A serine at the tip of a helix marks this site on acyl carrier protein, where it normally anchors the arm that holds growing fatty acid chains. Next to it runs a hydrophobic strip bordered by acidic side chains, the surface that an 84-residue minibinder was modelled against. All structures and binding changes described here came from computation, and none was checked by measurement.

Target sequence: MSDTADRVKKIVVEHLGVEADKVTEEASFIDDLGADSLDIVELVMAFEEEFGVEIPDDAAEKISTVSDAIKYIDENKG

Starting binder: GPVPSKEEVFRAFERYLERRAQREPAEREFKILVRHILAYAGRQGLLTEDEAEALRGALRSDGIIPKLPAARAARRAIERLRAQ

Backbone model:
């Protein structure tokens, strides 16, 4: 598991209050982890702060799963 | 009148954050915060037109799409108010 993956999963556990073993890369934030729309908004902003990346609105709309977030962050961090 | 004070804007932000920290639904608190920012920060000239429209959009519809730019606008407005 990559450093990005570990840090993303910690943020997801903290923000959604889910058990770490539920936060698989395939997991959908909404369908599998029970996130509502405000949870997604806050997760996106938390990812930006943690990794020093910008996640434009159109990119954020495409982030549905944990792996979507990890991929975007790895492709866009400096 | 019904226009919130700067302190009431900060308290609306704190209530929103408290609901989020408690893992409780926070939609109502978010919309109250948005209305307070529009009323106070808008009057103070602290919102760009795009920010004001993003905040208004979150009052008109639900879901991630209107909320993300509104949440960003709200955070920037709070930062500007704190800098005063």
């Amino acid at each position: 598991m990559s450093d990005t993956a570990d840090r993303v999963k910690k943020i997801v556990v903290e923000h959604l209050g889910v058990e770490a073993d539920k936060v698989t890369e395939e997991a959908s934030f909404i369908d599998d982890l029970g996130a509502d729309s405000l949870d997604i908004v806050e997760l996106v902003m938390a990812f930006e702060e943690e990794f020093g990346v910008e996640i434009p609105d159109d990119a954020a709309e495409k982030i549905s799963t944990v792996s979507d977030a990890i991929k975007y962050i790895d492709e866009n961090k400096g | 009148g019904p226009v919130p004070s700067k302190e009431e804007v900060f308290r609306a932000f704190e209530r929103y954050l408290e609901r989020r920290a408690q893992r409780e639904p926070a939609e109502r608190e978010f919309k109250i915060l948005v209305r307070h920012i529009l009323a106070y920060a808008g009057r103070q000239g602290l919102l760009t037109e795009d920010e004001a429209e993003a905040l208004r959009g979150a009052l008109r519809s639900d879901g991630i799409i209107p909320k993300l730019p509104a949440a960003r606008a709200a955070r920037r407005a709070i930062e500007r108010l704190r800098a005063q």

At the start, the binder's Y16 and F30 rested on target L38, while I64, L68 and A71 covered target I40, V41, V44 and M45. Around this core, Y16 hydrogen-bonded to target E42, and three binder arginines formed salt bridges: R20 with target D39, R75 with E42, and R72 with E48 and D57. Each candidate was made from the best design so far, called the reference, and compared with it.

Think of the first candidate, E27K+F30E+K67E+L68I, as a large downgrade to predicted binding. It gave no reliable pose, so its new contacts were unknown. Binder F30 and K67 had both lain against target L38, and glutamates there plausibly suited neither that leucine nor its acidic surroundings.

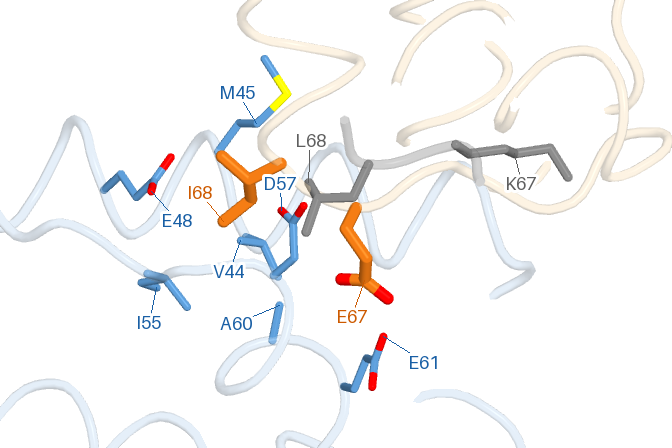
Binder substitutions L68I and K67E are overlaid on the reference pose, with old side chains in gray, new ones in orange and target residues, including V44, M45 and D57, in blue. In every panel, a dashed line is a polar contact in that particular model; only those that persist from model to model count as bonds in the text.

For the Y16R variant, the interface was predicted to bind far worse. The tyrosine had covered target L38 and E42 while hydrogen-bonding to the latter. Arginine can pair with glutamate, yet no convincing pose emerged, suggesting that positive charge was no substitute for the ring and its hydroxyl.

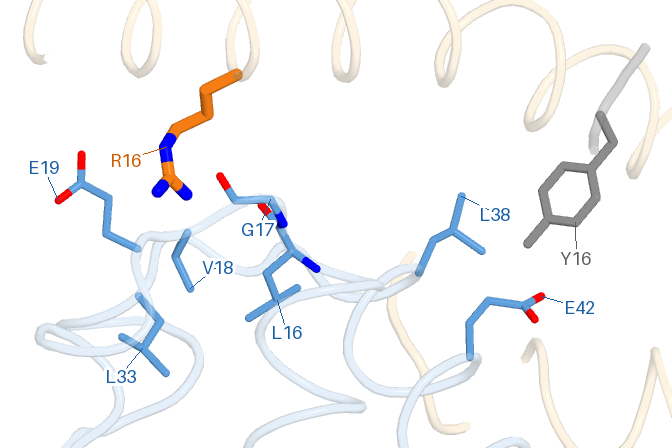
Y16R is overlaid on the reference pose near target L16, L38 and E42.

If I had to sum up the prediction for A26P+K67M+P69K+R75P in a word, it'd be worse. The candidate gave up the side chains that bonded to target S37 and E42, and its pose was uncertain. Proline at position 75 may also have distorted the binder's fourth helix, though that substitution was not tested alone.

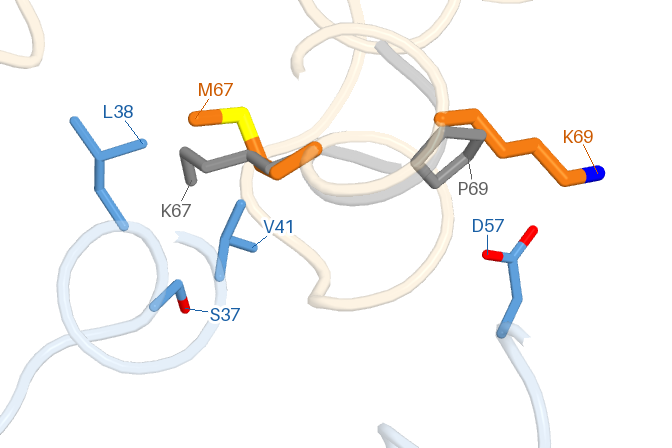
K67M and P69K are shown with target S37, L38, V41 and D57.

It seemed from the modelling that Y16F+R20M+A26D bound much less strongly than the reference. Phenylalanine lacked the hydroxyl that had reached target E42, methionine could not form a salt bridge with target D39, and aspartate added negative charge near an acidic surface. Their effects could not be separated, and the pose was unresolved.

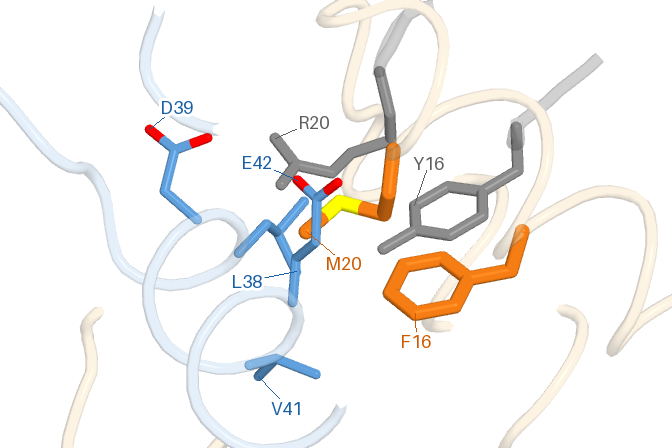
R20M and Y16F appear beside target L38, D39 and E42.

R20K+A26V+E27Y: a far worse binder, by prediction. Lysine kept the charge that had paired with target D39, and binder A26 and E27 had only grazed the target. With no trustworthy new pose, the contacts did not explain the drop.

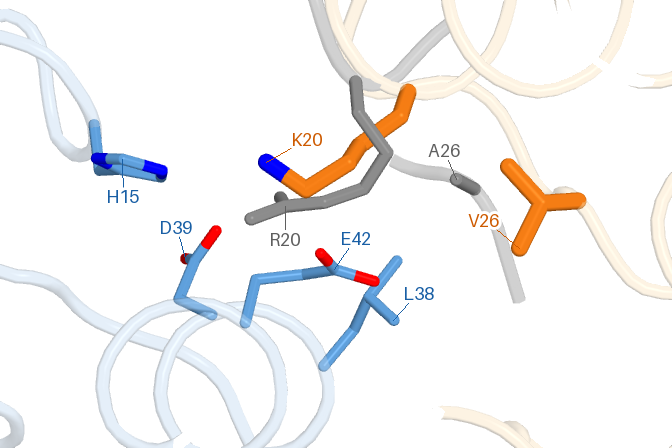
R20K and A26V are drawn with target H15, L38, D39 and E42.

Computationally, the binder carrying R23D+A26L+P69E bound unfavorably compared with the reference. All three original residues had made only glancing contact, and the candidate could not be placed with confidence. Charge repulsion was one possible cause, especially with binder position 69 lying near target D57.

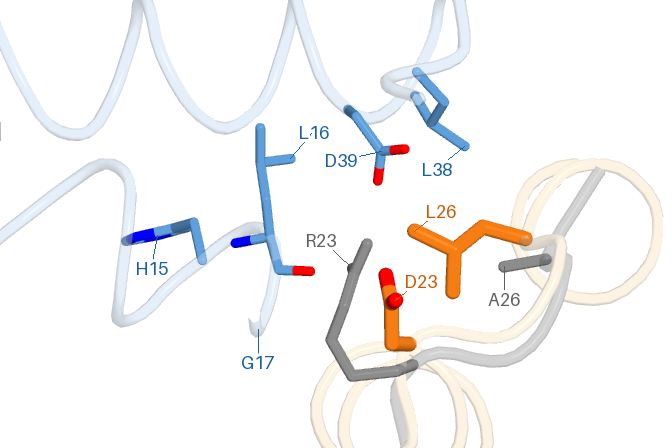
R23D and A26L are shown near target L16, G17, L38 and D39.

Think of R23D+G63Y+K67Y+L68N as a steep downgrade in computed binding. Binder L68 had sat against target V41, V44 and D57, and a small polar asparagine would probably cover those valines poorly. No dependable pose was available to check this, and the other substitutions may have contributed.

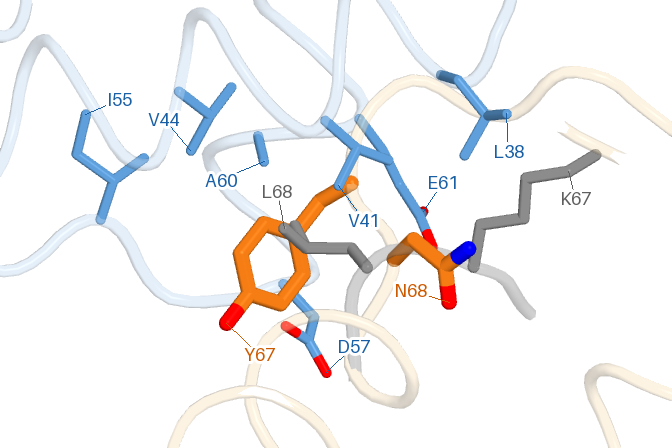
K67Y and L68N are laid onto the reference pose beside target L38, V41, V44 and D57.

For R23W+A26V+F30W+I65Y, the modelled interface bound far worse. Binder F30 had fitted against target L38, and I65 against target E61. Larger rings might have crowded those spots, but the new arrangement was too uncertain to say.

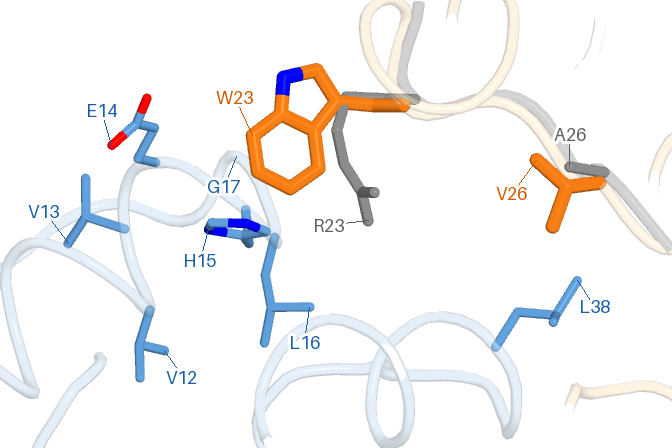
R23W and A26V are superimposed on the reference pose near target E14, L16, G17 and L38.

Summed up briefly, the prediction for E27K was much worse. The glutamate had only brushed target S37 and L38, yet reversing its charge left no credible pose. The contacts did not account for this; perhaps E27 helped hold the binder's own basic side chains in place.

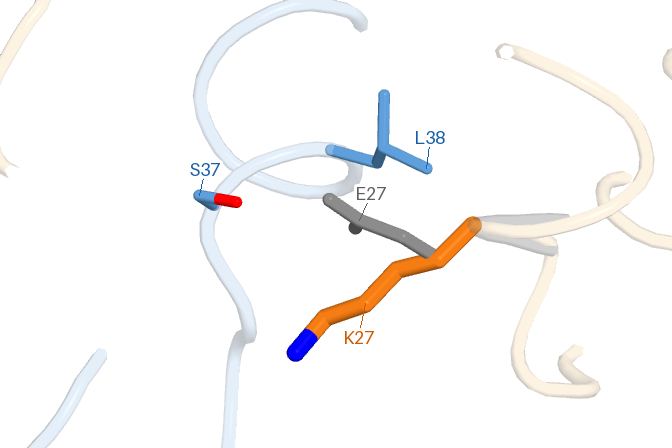
E27K is overlaid on the reference pose next to target S37 and L38.

It seemed that R20M bound the target more strongly than the reference in the model. Arginine had formed a salt bridge with target D39 and leaned on E42. Methionine lost the bridge but nestled against L38, D39 and E42, so extra cover for the exposed leucine may have repaid the loss. Elsewhere, binder I65 gained contact with target D57, and binder R23 now paired with D39. This candidate became the reference.

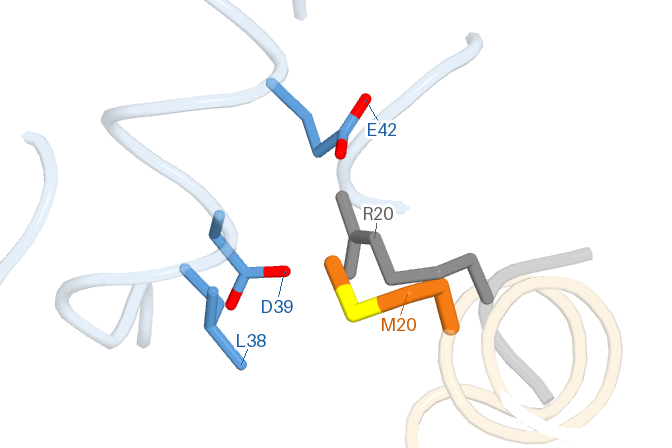
R20M is shown among target L38, D39 and E42.

Y16E+R23L+A26Y+F30M: a much poorer predicted binder. No clear pose emerged. The substitutions put an acid where binder Y16 had bonded to target E42, removed the arginine paired with target D39 and took both aromatic rings off target L38, any of which could have hurt.

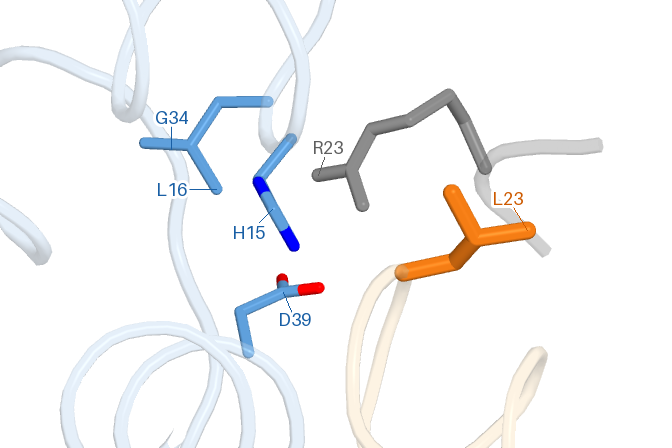
R23L is laid onto the reference pose near target H15, L16 and D39.

Computationally, Y16K+M20F+R75N bound very unfavorably compared with the reference. Target E42 had been held by a hydrogen bond from binder Y16 and a salt bridge from R75. Replacing both partners at once was a plausible cause, though the new contacts could not be established.

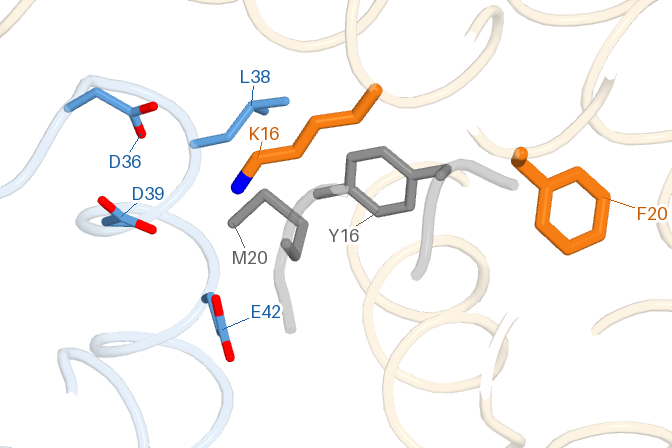
Y16K and M20F appear with target D36, L38, D39 and E42.

Think of V3L+K67L+P69K as a large upgrade to predicted binding. Binder L67 gave up lysine's hydrogen bond to target S37 but stayed against L38, while K69 touched target D57 as the proline had. Position 3 made no lasting contact before or after. Leucine beside leucine and a positive charge beside aspartate both made chemical sense, although the modest contact changes did not reveal which mattered. All three substitutions were carried forward.

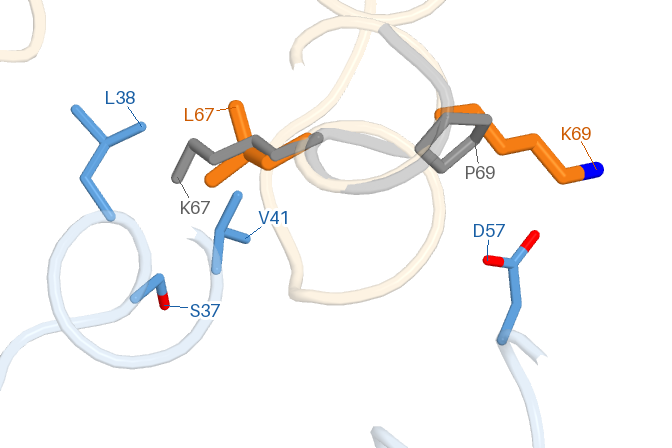
K67L and P69K are drawn beside target S37, L38, V41 and D57.

For M20R+H36L+L67Y, the interface was predicted to bind about the same. Binder R20 recovered its salt bridge to target D39, Y67 lay across target S37 and L38, and position 36 stayed out of steady contact. Binder R23 picked up target G17, but R75 lost its bridge to E42. The gains and losses may have cancelled, and the reference was kept.

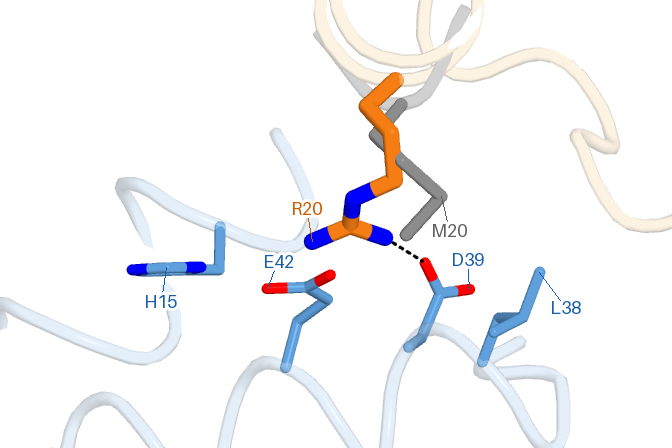
M20R is shown with target H15, L38, D39 and E42.

If I had to sum up the computed result for I64Q+K69R+A71Q, it'd be far worse. Binder I64 had touched target S37 and I40, and A71 had sat against target M45. The candidate had no settled pose, but polar glutamines were probably a poor match for these largely hydrophobic spots.

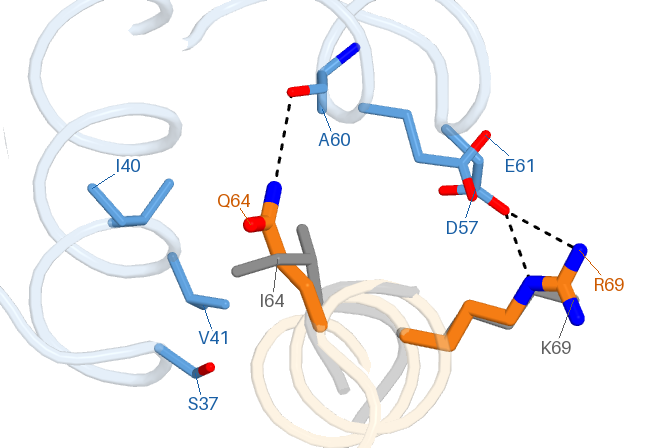
I64Q and K69R appear near target S37, I40, D57 and E61.

It seemed that A26E+E27L+F30Y+I65V bound far less strongly than the reference, as modelled. The changes to binder F30, on target L38, and I65, on target D57 and E61, were chemically mild, and no reliable pose explained the result. Like every earlier candidate that replaced E27, however, this one fared badly.

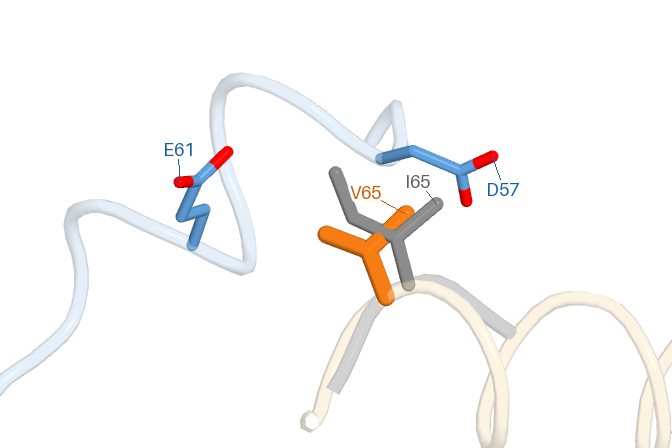
I65V is shown beside target D57 and E61.

Y16I: a worse binder in the prediction. Tyrosine had pressed against target E42 and hydrogen-bonded to it, whereas isoleucine lost both interactions and only skimmed target L38. Hydrophobicity alone apparently could not replace tyrosine's reach and polar tip.

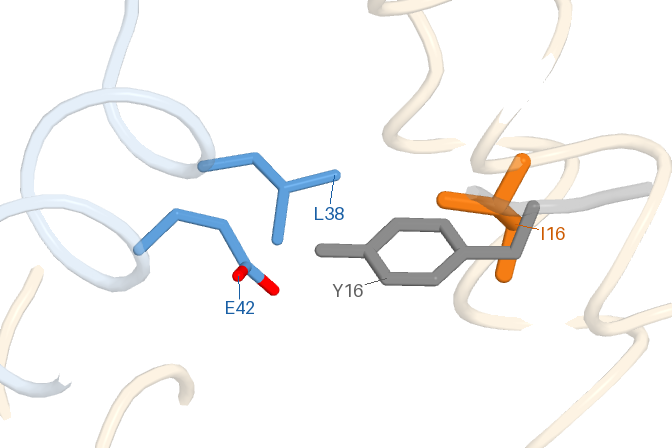
Y16I is drawn with target L38 and E42.

Computationally, the binder carrying M20K+R23W+I64F+R75Y bound favorably compared with the reference. Binder K20 took over the salt bridge to target D39 from R23, while W23 lay on target L16 and G17 and hydrogen-bonded to the backbone of E14. Where I64 had touched target S37 and I40, F64 spread across I40, V41, A60 and E61. Y75 exchanged the salt bridge with target E42 for a hydrogen bond and rested on E42 and M45, though binder L68 lost touch with target V44. Broader aromatic packing, with both acids still partnered, may explain the gain, but no single substitution could be credited. The whole set entered the reference.

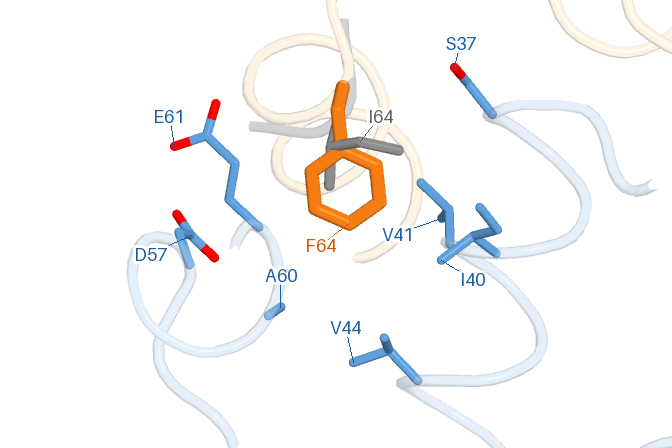
I64F is shown among target I40, V41, A60 and E61.

Think of W23N+A26W+L67Y+A71Y as a major downgrade to expected binding. The pose was uncertain, but asparagine removed the ring covering target L16 and G17, and tyrosine may have been too large where binder A71 met target M45. L67Y, against target S37 and V41, was a less obvious suspect, having appeared in a neutral candidate.

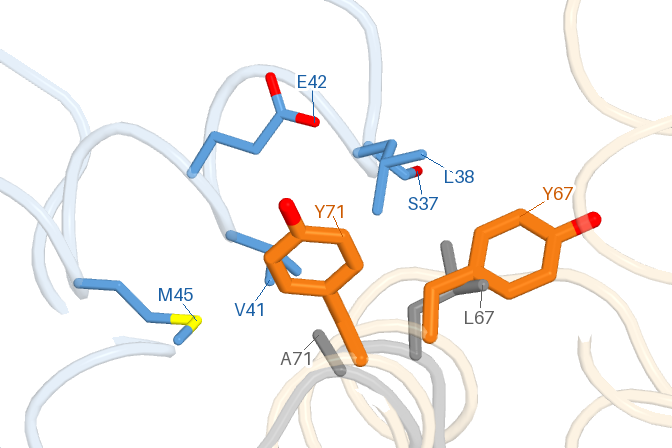
A71Y and L67Y appear with target S37, L38, V41 and M45.

The best design overall was therefore the candidate made by M20K+R23W+I64F+R75Y. Relative to the start it carried V3L+R20K+R23W+I64F+K67L+P69K+R75Y, and it was predicted to bind far better, with a confidently modelled interface.

Final binder: GPLPSKEEVFRAFERYLERKAQWEPAEREFKILVRHILAYAGRQGLLTEDEAEALRGALRSDGFIPLLKAARAAYRAIERLRAQ

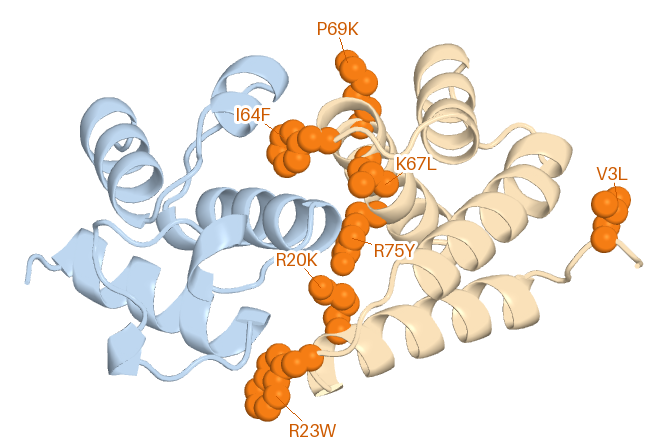
The whole final complex is shown with the target in pale blue, the binder in pale orange and side chains that differ from the start as orange spheres.

For this target, the predictions favored broad hydrophobic cover of the central strip. Binder F30 sat on target L38, L67 and L68 on V41, a small A71 on M45, and an aromatic F64 across I40, V41 and A60. I65 reached target E61 at one edge, and W23 extended the packing to target L16 and G17 at another.

They also favored a well-placed partner for the surrounding acids. Binder Y16 and Y75 each offered target E42 a ring and a hydrogen bond, K69 paired with target D57, and R72, which was never varied, bridged E48 and D57. Position 20 was more flexible, taking methionine when binder R23 paired with target D39, or lysine to make that bridge itself. Most of these choices were tested only in groups.

The clearest things to avoid were replacing binder Y16 and reversing the charge of E27, since each lowered predicted binding on its own. More tentatively, the predictions argued against new acids facing the target, polar side chains at binder positions 64 and 68, bulk at 71 and proline at 75. Even on this acidic surface, adding positive charge was not enough: the favored design placed its charges beside specific acids and covered the strip between them with rings and leucines.